The target is an OmpR/PhoB-type domain-containing protein from Pleomorphomonas.

Target sequence: MPQADWPAGSRLRKPTTAPIRLDARLDFLMSCKTEFGLTPAESRLLQCLMQARACTKPHLHAVVAPEAEPKIIDVFVCKIRGKLRKFQVRIDTIWGQGYAMTEESKRLVLARTGGQP

Starting minibinder sequence: SEALRREVERLKAEYERLQDEMYDLAMEIFADGDSPEAYREFYRIGAETFAIMDDLDRRVAELERRLAQ

Predicted complex (target, then binder):
């Protein structure tokens, strides 16, 4: 069973690289607050949009705020759009399905945050 | 069809107008931060507008499917 079991010395390399990758993801979420003024839920929603070509509303709801009313996702998108407008970052509506960001908007977000979404 | 394309653009424009109204409301209601009370107030005031926006979203999606045929 070579799966993450400790008998394999390969687990020894994880600590040297994991802190850097974990820091990069935490840096992205923290940068969302400092660069864009996003709340934690808004930052997680933006992170989801960065990771896929498009996200359905049910997917965003399940990942970002599953305990809340599904409509909360539209509220969060409304707030993120307002906060990101001055940076020329766009979140597009995929009619009848959900939301997406263009590759250009994703590049603009990465340029300001520097993290790994 | 040109008539269908014009209707789609009309519906999108109305959706966008309503979205700007909801954005302005959000900036007012959340001016002092997020709270359960602020979210309830936002939903209370915006519920009918959100319902209209949902209807517009469904209608646009349907018309776009027809145009793609």
């Amino acid at each position: 069973m070579p799966q993450a079991d400790w008998p394999a010395g390969s687990r020894l390399r994880k600590p040297t690289t994991a802190p850097i990758r974990l820091d990069a993801r935490l840096d992205f979420l923290m940068s969302c607050k400092t660069e864009f003024g996003l709340t934690p839920a808004e930052s997680r929603l933006l992170q989801c949009l960065m990771q896929a070509r498009a996200c359905t509303k049910p997917h965003l709801h399940a990942v970002v705020a599953p305990e809340a009313e599904p409509k909360i996702i539209d509220v969060f998108v409304c707030k993120i759009r307002g906060k990101l407008r001055k940076f020329q970052v766009r979140i597009d509506t995929i009619w009848g399905q959900g939301y997406a960001m263009t590759e250009e908007s994703k590049r603009l977000v990465l340029a300001r945050t520097g993290g790994q979404p | 069809s040109e008539a269908l394309r014009r209707e789609v653009e009309r519906l999108k424009a109305e959706y966008e107008r309503l979205q700007d109204e909801m954005y302005d409301l959000a900036m007012e209601i959340f001016a002092d931060g997020d709270s359960p009370e602020a979210y309830r107030e936002f939903y209370r005031i915006g519920a009918e507008t959100f319902a209209i926006m949902d209807d517009l979203d469904r209608r646009v999606a349907e018309l776009e499917r027809r145009l793609a045929q």

All structures and outcomes here come from comparing computed predictions, and none is measured.

Is the Y23F variant predicted to strengthen or weaken binding to the target?

Result: It is predicted to weaken it, so the starting design remains the running best. Tyr23, on the binder's first helix, lies against the target's Gly82 and Arg85, and phenylalanine keeps both contacts. The mutation removes only the hydroxyl, which suggests that a polar tip is useful beside the charged arginine.

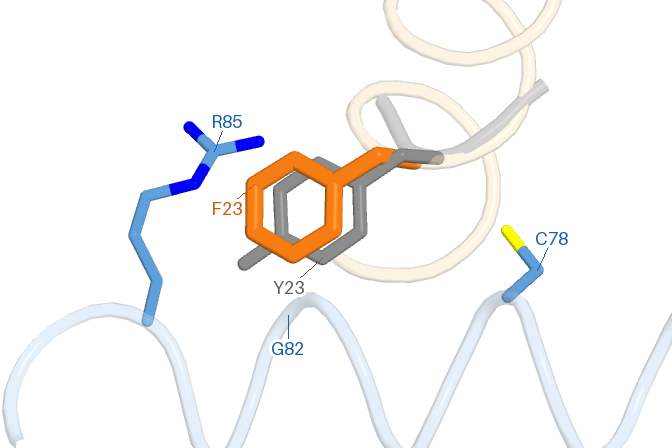
Y23F is shown with the old side chain in gray, the new one in orange, and target residues Cys78, Gly82 and Arg85 in blue. Throughout, dashed lines are the polar contacts of just the one model drawn; some don't hold up in repeat predictions, and the text doesn't count them.

Is it true that Y15W would leave predicted binding unaffected?

Result: No, predicted binding drops, and Tyr15 stays. This first-helix tyrosine rests on the target's Trp95. Tryptophan keeps that contact and also reaches target Thr93, while binder Gln19 loses its hydrogen bond to target Arg81. The larger ring may shift how the helix sits, though the lost bond need not be the cause of the drop.

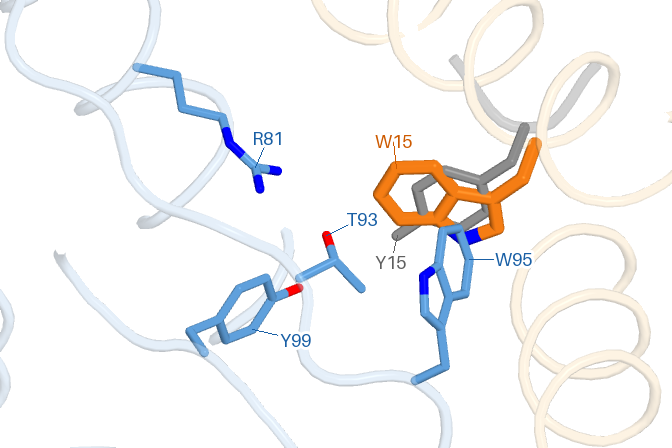
Y15W is shown with target residues Arg81, Thr93, Trp95 and Tyr99.

Does the Q19S variant represent an improvement in predicted binding?

Result: Yes, it is a predicted improvement and becomes the running best. Gln19, on the binder's first helix, touches and hydrogen-bonds to target Arg81, whereas the shorter serine only grazes it. Binder Tyr23 now settles against that arginine, so making room here may be worth more than the hydrogen bond.

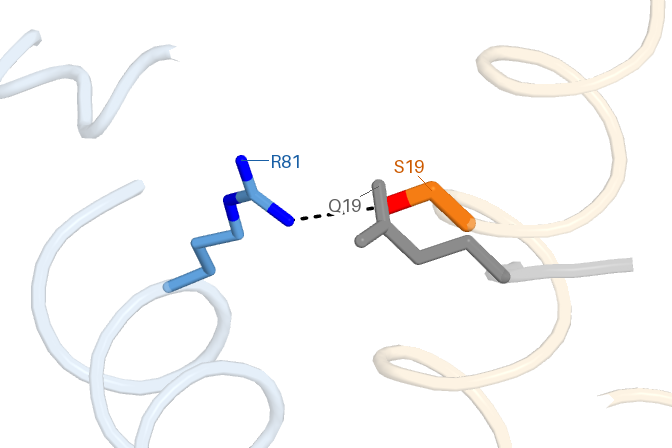
Q19S is shown beside target Arg81.

Consider Y43L. Does it raise, lower or preserve modelled binding?

Result: It raises modelled binding greatly, and Y43L joins Q19S in the running best. Tyr43, on the binder's second helix, contacts the target's Lys71 and Val75, while leucine touches only Val75. A compact aliphatic side chain plausibly fits against the valine better than a long aromatic one, even though it reaches less of the target.

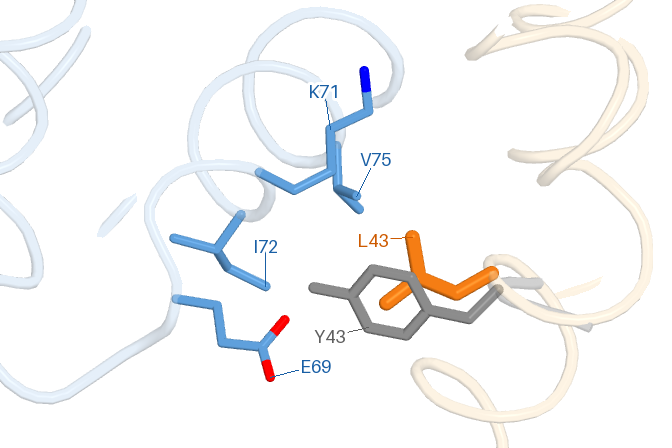
Y43L is shown with target residues Glu69, Lys71, Ile72 and Val75.

With the L11A variant, is the binder expected to become less sticky toward the target?

Result: No, it is expected to be about equally sticky, and the mutation is not carried forward. Neither leucine nor alanine at this first-helix position makes lasting contact with the target, which probably explains why trimming the side chain matters so little.

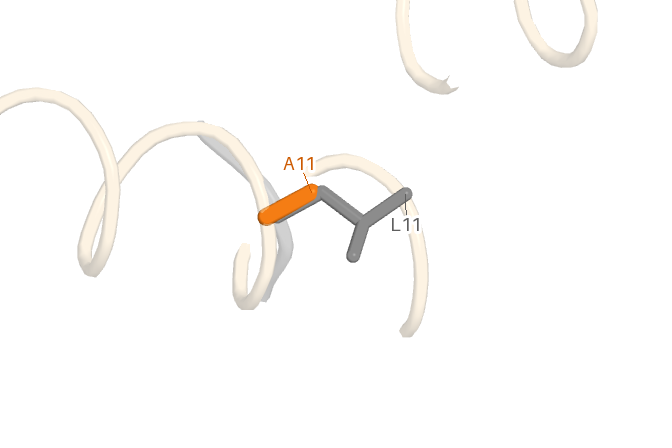
L11A is shown with no target residue near enough to draw.

Is the F50L variant predicted to strengthen or weaken binding?

Result: It is predicted to weaken it, so Phe50 stays. From the binder's second helix, the phenyl ring spans the target's Lys71, Asp74 and Val75. Leucine reaches only Lys71, and binder Met27 also loses touch with target Lys83. This site seems to need the breadth of a ring as well as a hydrophobic surface.

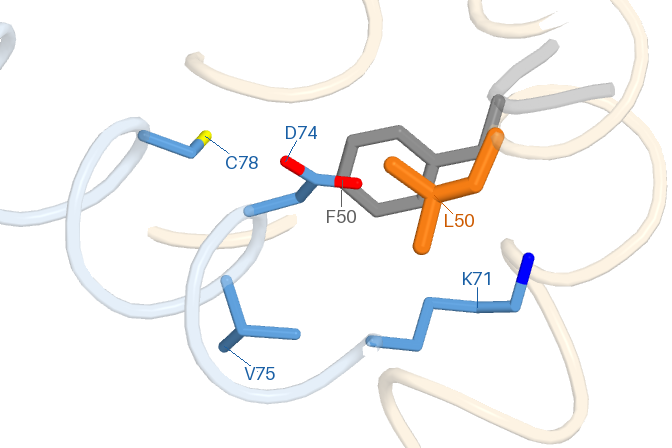
F50L is shown with target residues Lys71, Asp74, Val75 and Cys78.

Is it true that D57E would leave computed binding unaffected?

Result: No, computed binding falls sharply, and the running best is unchanged. Asp57, on the binder's second helix, leans on target Trp95 and hydrogen-bonds to the backbone of target Gly96. Glutamate keeps both interactions, presses against Gly96 and adds a salt bridge to the target's Lys57. These contacts do not explain the loss, though the longer side chain may be hard to fit so near the target's backbone.

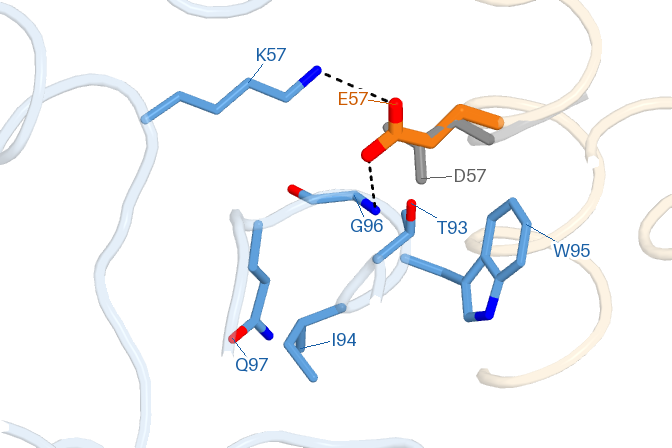
D57E is shown with target residues including Lys57, Trp95 and Gly96.

Does the E16K variant represent an improvement in predicted binding?

Result: No, it is a predicted regression and is set aside. Neither glutamate nor lysine at this first-helix position touches the target consistently, so direct contacts offer no explanation. One possibility is that reversing the charge is unfavorable at a distance, since the target site is rich in lysine and arginine.

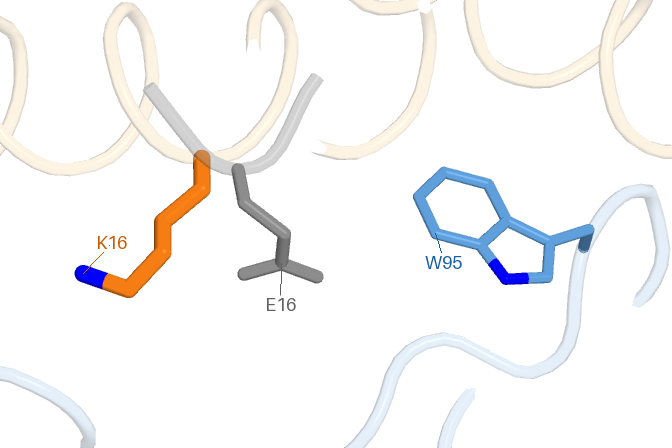
E16K is shown with target Trp95.

Consider E16D. Does it raise, lower or preserve modelled binding?

Result: It roughly preserves modelled binding, and the running best keeps Glu16. Aspartate, like glutamate, forms no persistent contact with the target. Taken with the lysine variant, this suggests that charge matters more than length here.

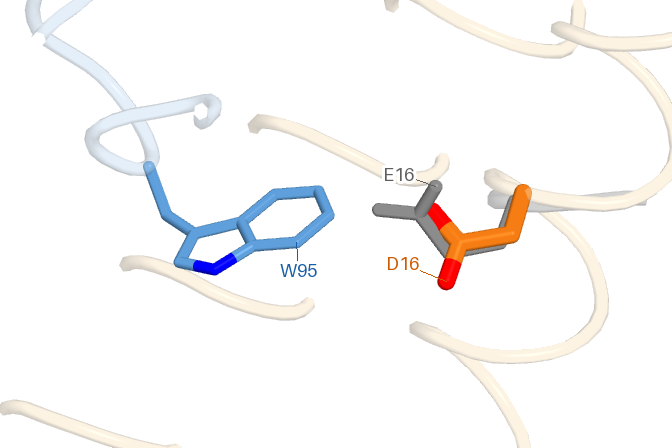
E16D is shown with target Trp95.

With the D57R variant, is the binder expected to become less sticky toward the target?

Result: Yes, it is expected to be far less sticky, so Asp57 stays. Arginine still touches target Trp95 and gains a salt bridge to the target's Asp74, contact with its Thr93, and hydrogen bonds to its Tyr99 and the backbone of its Ile94 and Gly98. However, the bond to target Gly96 disappears, a positive charge sits near target Lys57, and binder Met27 parts from target Lys83. Bulk and repulsion probably outweigh the new interactions.

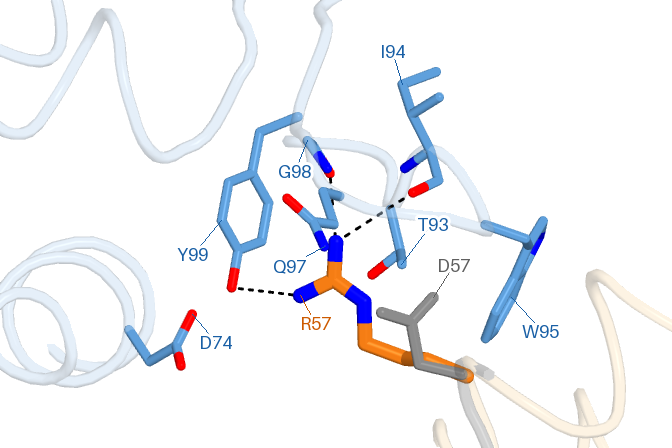
D57R is shown with target residues including Asp74, Ile94, Trp95, Gly98 and Tyr99.

Is the V60I variant predicted to strengthen or weaken binding?

Result: Neither; predicted binding stays about the same, and Val60 is retained. Valine and isoleucine both meet target Trp95 from the binder's second helix. Both are branched and hydrophobic, and the extra carbon appears to add little.

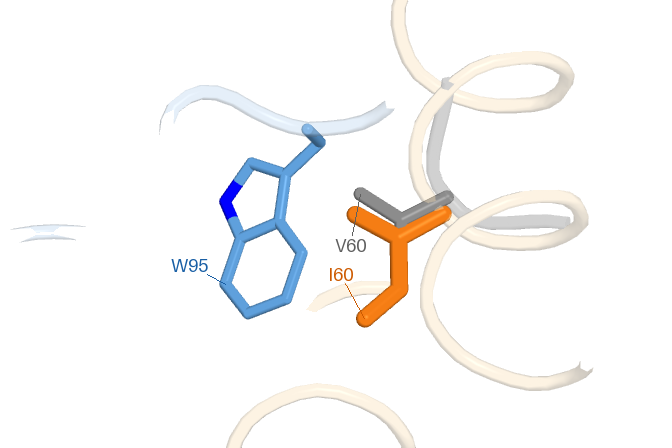
V60I is shown beside target Trp95.

Is it true that V60L would leave computed binding unaffected?

Result: Yes, computed binding is essentially unaffected, and the running best again keeps Val60. Leucine maintains the contact with target Trp95, which binder Glu64 now touches too. The position seems to accept aliphatic side chains of several shapes.

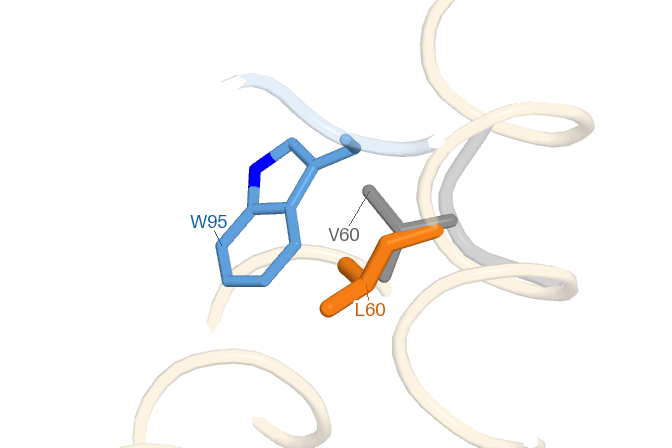
V60L is shown beside target Trp95.

Does the Y39W variant represent an improvement in predicted binding?

Result: No, it is a large predicted regression, and Tyr39 stays. This second-helix tyrosine nestles against the target's Ile72, Val75 and Phe76 and hydrogen-bonds to its Lys79. Tryptophan touches all of them but loses the hydrogen bond. Salt bridges appear from binder Asp20 to target Arg85 and from binder Asp57 to target Lys57, yet they apparently cannot make up for the missing hydroxyl or the added bulk.

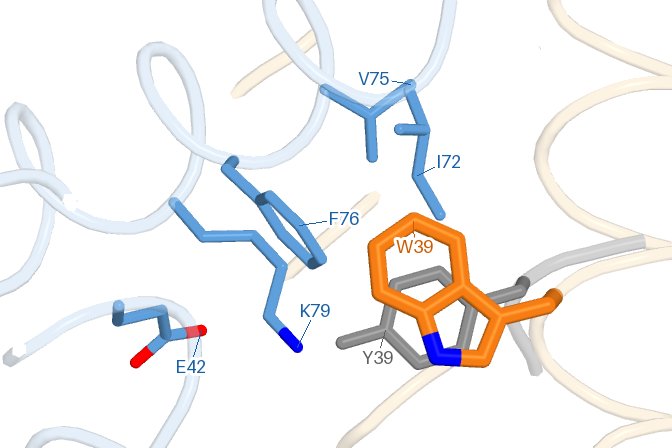
Y39W is shown with target residues Glu42, Ile72, Val75, Phe76 and Lys79.

Consider D57L. Does it raise, lower or preserve modelled binding?

Result: It lowers modelled binding greatly and is not kept. The variant cannot be placed reliably on the target, so its contacts are unknown. Leucine's side chain cannot form the hydrogen bond that binder Asp57 makes to the backbone of target Gly96. Together with the glutamate and arginine variants, this points to a need for a side chain that is both short and acidic.

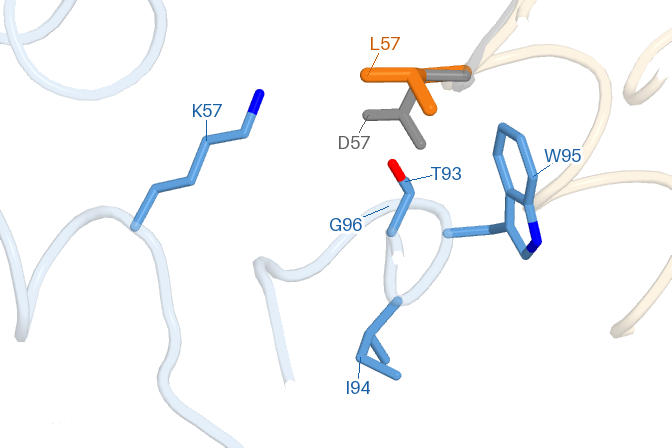
D57L is laid onto the earlier design's pose, with target residues Lys57, Thr93, Ile94, Trp95 and Gly96.

With the F30W variant, is the binder expected to become less sticky toward the target?

Result: Yes, it is expected to be much less sticky, so Phe30 stays. Either ring lies along target Lys79 from the binder's first helix. With tryptophan, however, binder Tyr39 loses its hydrogen bond to that lysine and its contact with target Phe76, and binder Met27 separates from target Lys83. The larger ring probably disturbs the fit of its neighbors.

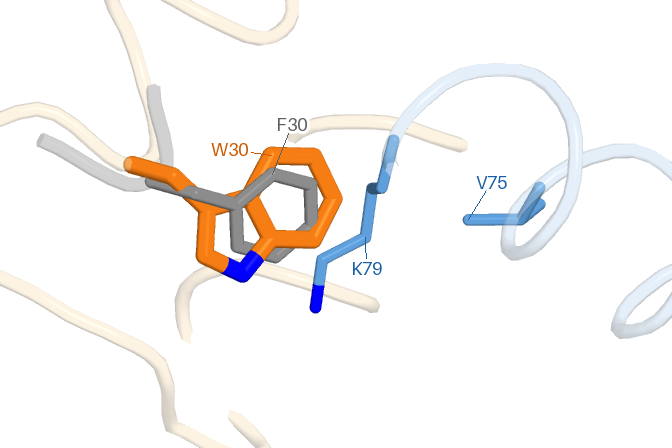
F30W is shown with target residues Val75 and Lys79.

Is the Y23E variant predicted to strengthen or weaken binding?

Result: It is predicted to strengthen it, and Y23E enters the running best. Before the mutation, binder Tyr23 touches the target's Cys78, Arg81, Gly82 and Arg85. Glutamate stays against Cys78 and Arg81, gives up Gly82 and forms a salt bridge with Arg85. Given the result with phenylalanine, a polar partner for Arg85 seems more valuable here than an aromatic ring.

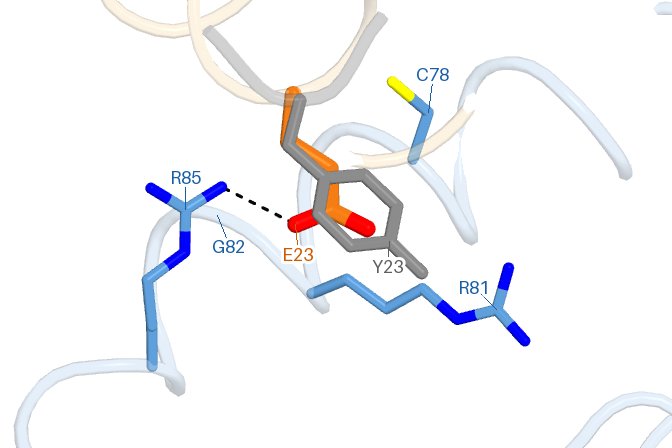
Y23E is shown with target residues Cys78, Arg81, Gly82 and Arg85.

The best design overall carries Q19S, Y23E and Y43L. It is predicted to bind far better than the starting design, and its interface is modelled with confidence.

Final sequence: SEALRREVERLKAEYERLSDEMEDLAMEIFADGDSPEAYREFLRIGAETFAIMDDLDRRVAELERRLAQ

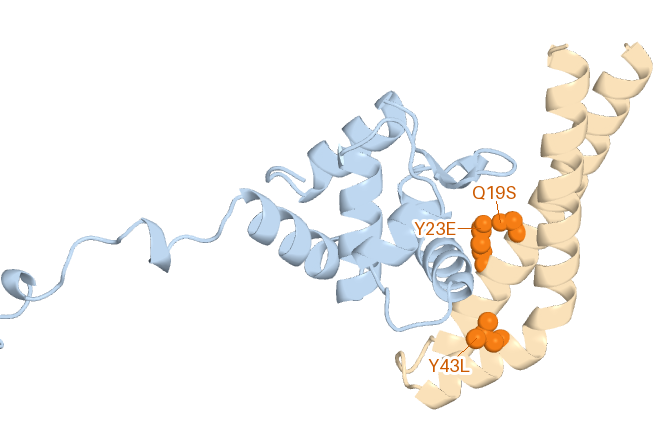
The whole final complex is shown with the target in pale blue, the binder in pale orange, and the side chains that differ from the start as orange spheres.

The predictions favor a binder that covers the target helix around Val75 and Lys79 with carefully sized side chains: phenylalanine at binder positions 30 and 50, a hydrogen-bonding tyrosine at 39 and a compact leucine at 43. Near the target's Arg81 and Arg85, they favor a small serine at binder position 19 and an acidic glutamate at 23. Around the target's Trp95 and Gly96, they favor binder Tyr15 and especially Asp57, while valine, isoleucine and leucine serve about equally at 60. Binder Asp24, Asp34 and Asp54 form modelled salt bridges with target Arg85, Lys79 and Lys71, respectively, although no variant tests their worth.

In the binder, the predictions argue against tryptophan at 15, 30 or 39, phenylalanine at 23, leucine at 50, lysine at 16, and a longer or nonpolar side chain at 57. Across this surface, they favor matching each site's size and charge over simply adding contacts.